Scientist: The target is a ribosomal protein L7Ae/L30e/S12e/Gadd45 domain-containing protein from the Terrabacteria group.

Target sequence: MNRNKVLGDLGLARRANKLILGEIAAWELMKKGKAILAFLASDAGKNTSKRLVDKSTTYQVRLIRDFTAVELEQAVGLANIKVIALADAQFAQLLIQAIDE

Starting minibinder: SRAAAFERRTQRLLARVQADPNLPRAELVREMEALARQFRRTYDALPESQREGFVKRFAEFKKGLREALARQPGGSRFYDRLIVRFAAAADD

Modelled complex:
Amino acid sequence: MNRNKVLGDLGLARRANKLILGEIAAWELMKKGKAILAFLASDAGKNTSKRLVDKSTTYQVRLIRDFTAVELEQAVGLANIKVIALADAQFAQLLIQAIDE
Amino acid sequence: SRAAAFERRTQRLLARVQADPNLPRAELVREMEALARQFRRTYDALPESQREGFVKRFAEFKKGLREALARQPGGSRFYDRLIVRFAAAADD
């Protein structure tokens, strides 16, 4: 995993308005079959983590748990970010490539 | 129904992937792109009350496809590329 590239690409996706932010919005995206990839802060609370892991498994959406809330917040330039999802194919491809490096 | 037709199509494709490890990957990409367009049309035509179940059954197809491809060299990475291609085709 190229951690700096993942975080940089998240910042790019945020500036392009391609990030879906928050647990409720991410779950809605999954229910529509539009979610390609999701991030869950590694230090998210137990209840939030269980709910999102269960949903990502139910809808078979790849879940990345390698980043803390602080890392995600700094990458996207927003506070209180624990859950991020993507539906955009181009940014999802960039992120997956960086994750798989 | 459109949902039943779609689900039979996904079941046939999964069976082919499970039975033939030499199925050309370019063919699988083309089939996934066609499924993506059909998926979106089918979802949009369904009553709201039926949409979540449809997506969950499609998730079962995705799980089976991921598992079948994971038995092949580079198959897990190829699966992720298929999901990206599916999403791109579904939005067009």

Colleague: All structures and binding effects here are predicted from computer models, not measured.

Scientist: The first design changes binder lysine 62 to arginine. The lysine hydrogen-bonds to the backbone of target Tyr59 and rests against Gln60. What is the predicted consequence?

Colleague: Binding is predicted to strengthen, making this the running best. Arginine bonds to the backbones of both Tyr59 and Gln60, probably because its broad guanidinium group offers more hydrogen-bond donors.

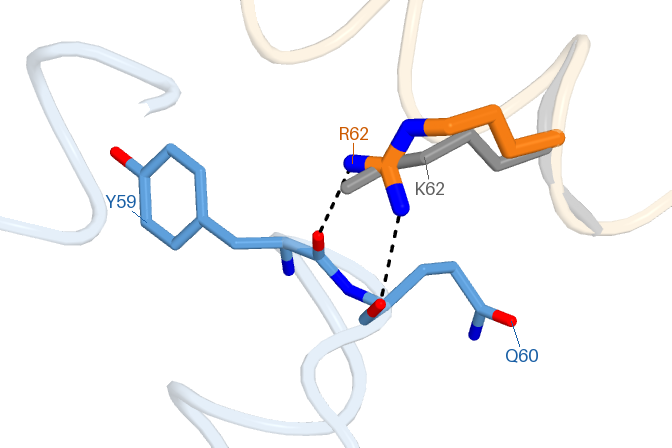
Lysine 62 to arginine beside target Tyr59 and Gln60, with the old side chain gray, the new one orange and target residues blue. Here and below, any dashes link polar atoms that lie close in one sampled model; the discussion ignores those that don't recur across predictions.

Scientist: Next come valine 55 to tryptophan and alanine 88 to phenylalanine. The valine sits against target Lys31, Gly33 and Tyr59, while the alanine grazes target Ala89. How would you classify the effect?

Colleague: Predicted binding is greatly decreased, and no reliable complex emerges. Either large ring could crowd the interface.

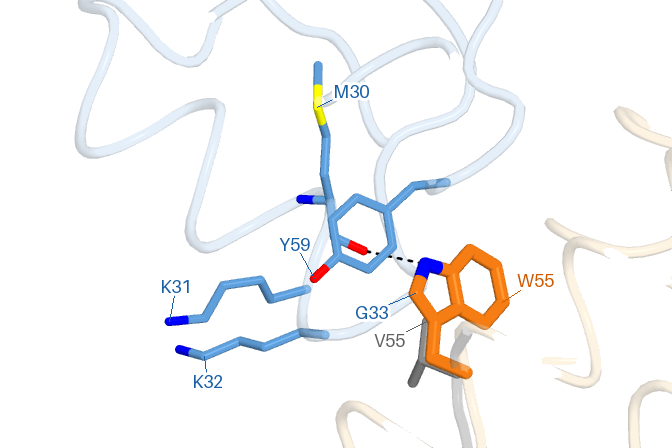
Valine 55 to tryptophan near target Lys31, Gly33 and Tyr59.

Scientist: Is changing phenylalanine 39 to serine and alanine 87 to isoleucine bad news? The phenylalanine brushes target Lys32 and Gly33, and the alanine meets target Ile36.

Colleague: Yes, very bad in the prediction, with the binder's placement uncertain. Losing the ring may loosen the binder's second helix, or isoleucine may be too bulky beside Ile36.

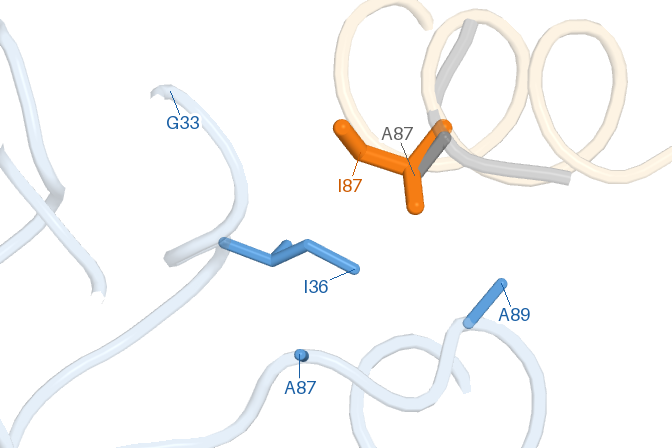
Alanine 87 to isoleucine near target Ile36, Ala87 and Ala89.

Scientist: What follows from lysine 63 to glutamine with alanine 87 to serine? The lysine lies along target Gln60, and the alanine is still against Ile36.

Colleague: Modelled binding becomes much weaker, without a dependable arrangement. Serine puts a hydroxyl against a nonpolar neighbor, and glutamine removes a positive charge. Either might matter.

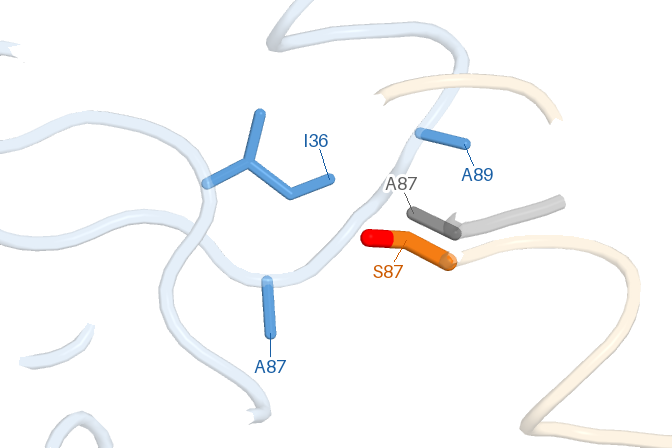
Alanine 87 to serine near target Ile36, Ala87 and Ala89.

Scientist: Classify alanine 59 to glutamate. This alanine, in the binder's third helix, nestles against target Tyr59 and Gln60.

Colleague: Expected binding is sharply decreased, and the complex is unresolved. A spot that suits a methyl group probably has neither the room nor the water exposure for a longer, charged side chain.

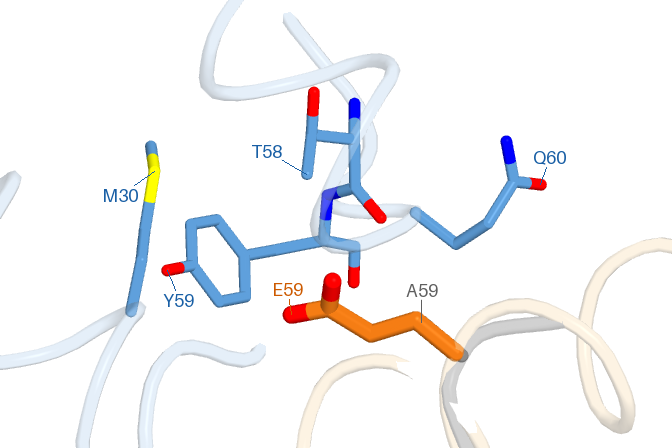
Alanine 59 to glutamate, overlaid on the earlier pose, near target Thr58, Tyr59 and Gln60.

Scientist: Are glutamine 50 to glutamate and arginine 81 to leucine bad news? Neither original residue touches the target consistently.

Colleague: No, they are predicted good news, and both carry forward in the running best. The new residues make no steady contact either, although binder Asp80 gains packing against target Ile96. Leucine might settle the fourth helix, but the contacts don't establish a cause.

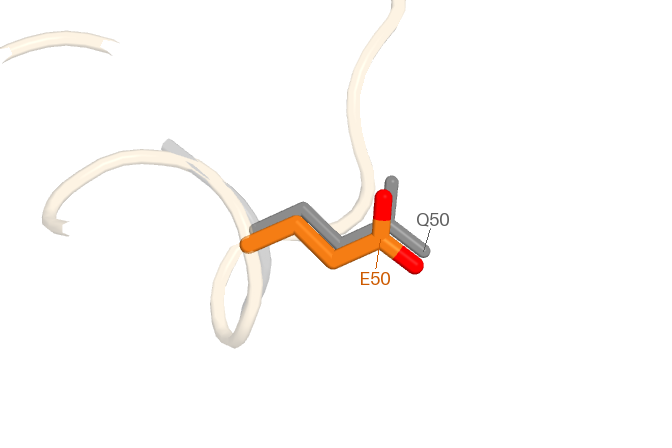
Glutamine 50 to glutamate, with no target residue close enough to draw.

Scientist: What happens with aspartate 80 to glutamate and valine 84 to glutamate? The aspartate forms a salt bridge with target Arg62 and touches Ile96, close to the like-charged Asp100. The valine covers target Ala89 and Gln93.

Colleague: Predicted binding becomes far weaker, with no trustworthy placement. Extra length at 80 could disturb the salt bridge, while a charge at 84 could spoil a nonpolar contact.

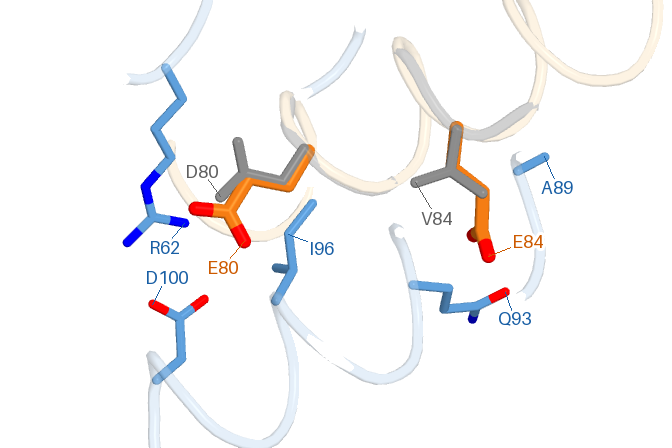
Aspartate 80 and valine 84 to glutamate, overlaid on the earlier pose, near target Arg62, Ala89, Gln93, Ile96 and Asp100.

Scientist: How would you classify arginine 66 to aspartate? The arginine hydrogen-bonds to target Gln60.

Colleague: Computed binding is strongly decreased, and no convincing complex forms. Aspartate is shorter, oppositely charged and unable to donate that hydrogen bond, so reach, charge or both probably count here.

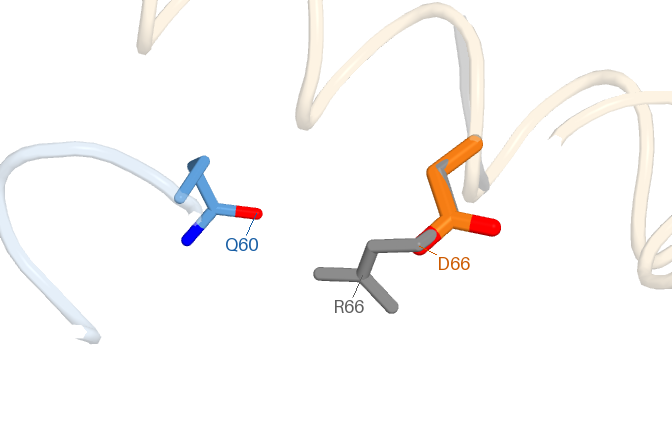
Arginine 66 to aspartate, overlaid on the earlier pose, near target Gln60.

Scientist: Is tyrosine 43 to leucine with lysine 63 to glutamine bad news? The tyrosine leans on target Lys32, and the lysine on Gln60.

Colleague: Yes, the predicted loss is large. Leucine only skims Lys32, while glutamine keeps the Gln60 contact. Those modest changes hardly explain it. This is the second poor design with glutamine 63, which makes it suspect, though both include another substitution.

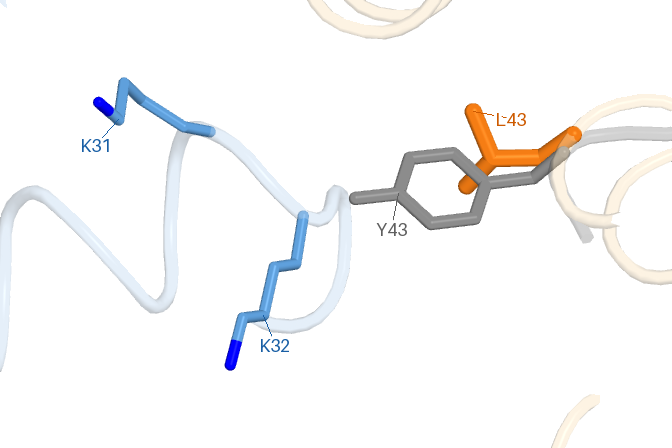
Tyrosine 43 to leucine near target Lys31 and Lys32.

Scientist: What consequence does binder arginine 62 to alanine have? The arginine bonds to the backbone at target Tyr59 and Gln60.

Colleague: Binding is expected to become much weaker, and the docking is uncertain. Alanine's side chain can make neither bond. Since lysine also bonds there, the position seems to need a long, positive donor.

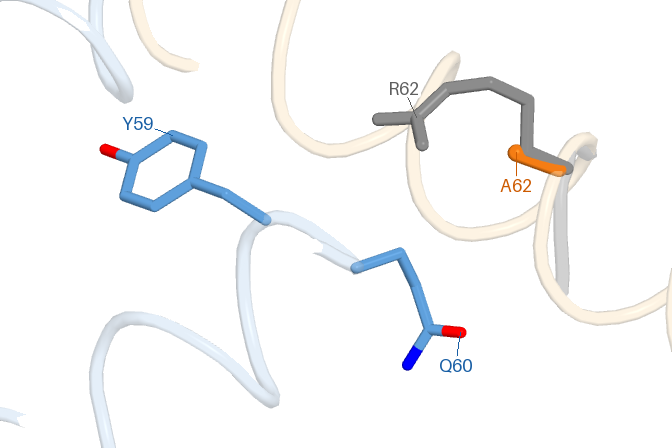
Binder arginine 62 to alanine, overlaid on the earlier pose, near target Tyr59 and Gln60.

Scientist: Classify arginine 77 to tyrosine with isoleucine 83 to valine. The arginine just reaches target Asp100, and the isoleucine just reaches Ile36.

Colleague: Predicted binding is greatly decreased. Both light contacts persist, but binder Arg62 loses its bond to the Tyr59 backbone. Altered helix packing or lost attraction to Asp100 could be responsible.

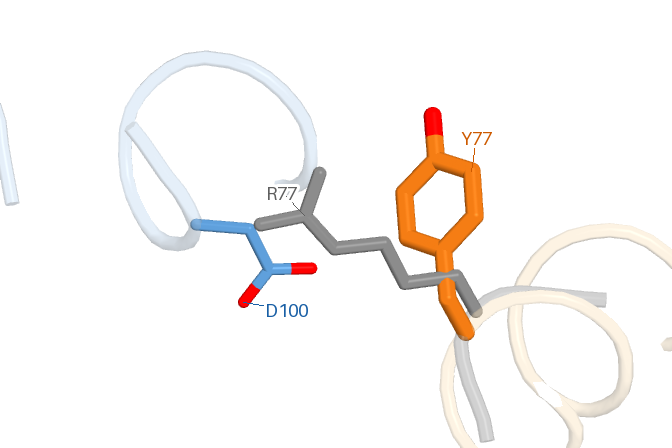
Arginine 77 to tyrosine near target Asp100.

Scientist: Are arginine 40 to tyrosine and aspartate 80 to glutamate bad news? The arginine bonds to the backbone of target Lys32 and lies against Lys34 despite their like charges. The aspartate pairs with target Arg62.

Colleague: Yes, modelled binding is far weaker, and the binder docks differently. Tyr40 meets target Glu23, Ile24, Trp27 and Arg51 and bonds to the Ile24 backbone, while Glu80 has no steady partner. The new contacts apparently don't make up for the original site.

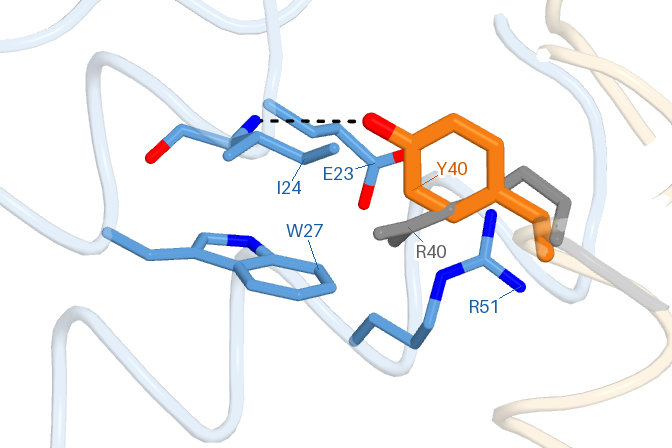
Arginine 40 to tyrosine, with the old binder overlaid on the new pose, near target Glu23, Ile24, Trp27 and Arg51.

Scientist: What does tyrosine 43 to asparagine do, given the ring's contact with target Lys32?

Colleague: Predicted binding is essentially unchanged, and the running best keeps tyrosine. Asparagine scarcely reaches Lys32, so that packing looks dispensable. This adds suspicion to glutamine 63 in the earlier pair, although leucine 43 may have its own cost.

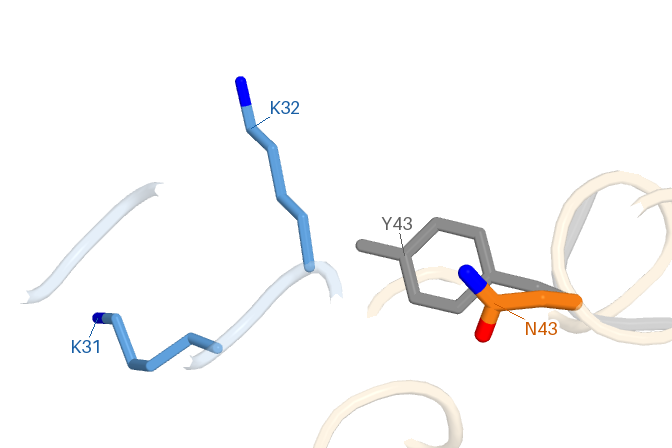
Tyrosine 43 to asparagine near target Lys31 and Lys32.

Scientist: How would you classify phenylalanine 39 to leucine with arginine 40 to asparagine? The ring grazes target Lys32 and Gly33, and the arginine holds the Lys32 backbone and touches Lys34.

Colleague: Computed binding is steeply decreased, with no reliable pose. Asparagine may be too short for the backbone bond, or leucine may fill the ring's space poorly.

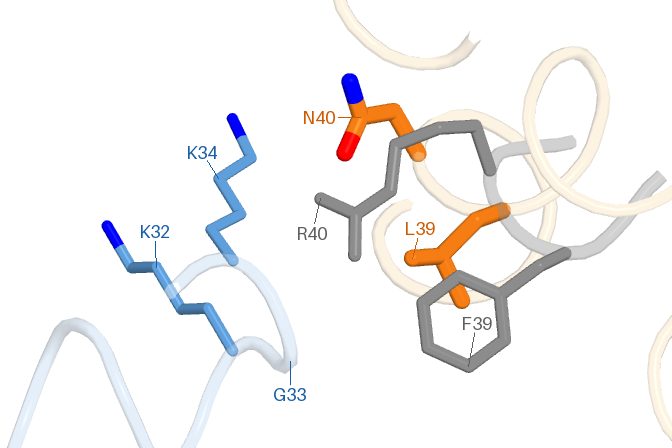
Phenylalanine 39 to leucine and arginine 40 to asparagine near target Lys32, Gly33 and Lys34.

Scientist: Is alanine 88 to isoleucine bad news? The alanine makes only glancing contact with target Ala89.

Colleague: Yes, predicted binding is weaker. Isoleucine presses on Ala89 and binder Val55 gains contact with Gly33, but binder Val84 loses its own contact with Ala89. The added bulk seems to displace a neighbor, in keeping with the poor design containing phenylalanine here.

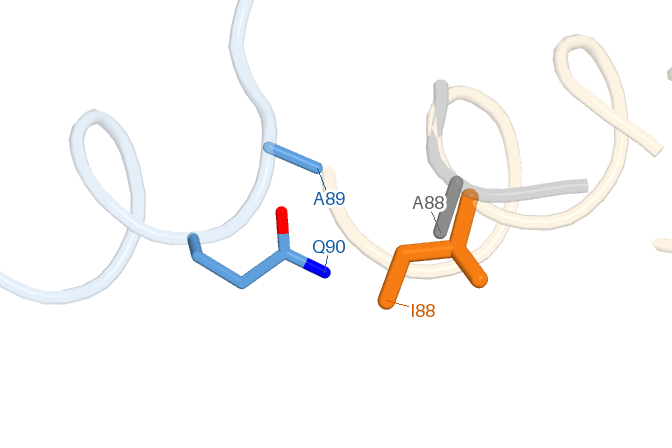
Alanine 88 to isoleucine near target Ala89 and Gln90.

Scientist: What follows from binder glutamate 60 to arginine and arginine 62 to lysine? The glutamate has no lasting target contact, and the arginine bonds to the backbones of target Tyr59 and Gln60.

Colleague: Binding is predicted to become stronger, and this becomes the running best. Arg60 has no steady contact either. Lys62 keeps the Tyr59 bond and only rests against Gln60. Since arginine beat lysine earlier, the charge reversal at 60 may be helping, but it isn't tested alone and the contacts don't explain the gain.

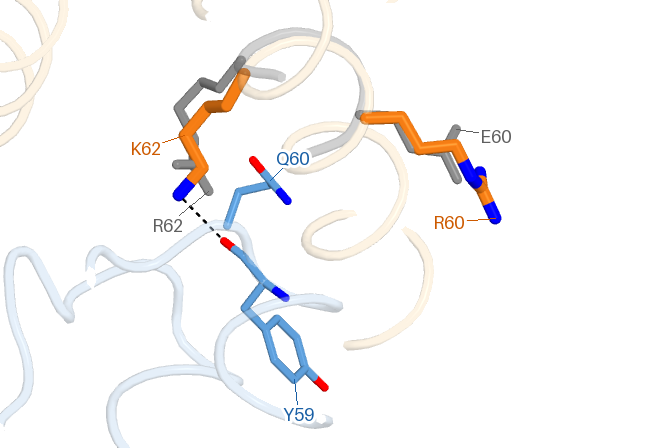
Glutamate 60 to arginine and arginine 62 to lysine, shown with target Tyr59 and Gln60.

Scientist: Which design is best overall?

Colleague: That last one, predicted to bind far better than the start, with a confidently modelled interface. It carries glutamine 50 to glutamate, glutamate 60 to arginine and arginine 81 to leucine, all without steady target contacts.

Final sequence: SRAAAFERRTQRLLARVQADPNLPRAELVREMEALARQFRRTYDALPESEREGFVKRFARFKKGLREALARQPGGSRFYDLLIVRFAAAADD

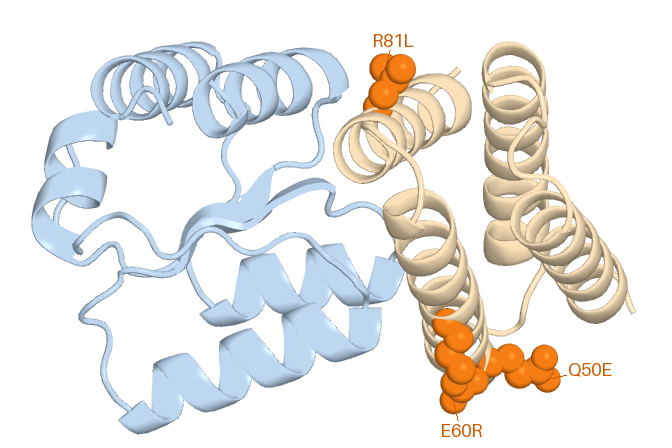
The final complex, with the target pale blue, the binder pale orange and side chains differing from the start as orange spheres.

Scientist: So what does this target want from a binder?

Colleague: The predictions favor a third helix fitted against target Tyr59 and Gln60, with small Ala59, lysine or arginine at 62, and long, positive Arg66. Glu52, Val55, Lys56 and Lys63 complete that face.

On either side, they favor keeping binder Phe39 and Arg40 against the target's Lys32 to Lys34 stretch, Asp80 paired with target Arg62, and compact, nonpolar Val84 and Ala87 against target Ala89 and Ile36. That evidence is less direct, because those positions change only in pairs. Binder position 43 tolerates asparagine, and positions outside the contact surface are worth varying.

They disfavor glutamate at binder position 59, alanine at 62, aspartate at 66 and added bulk at 88.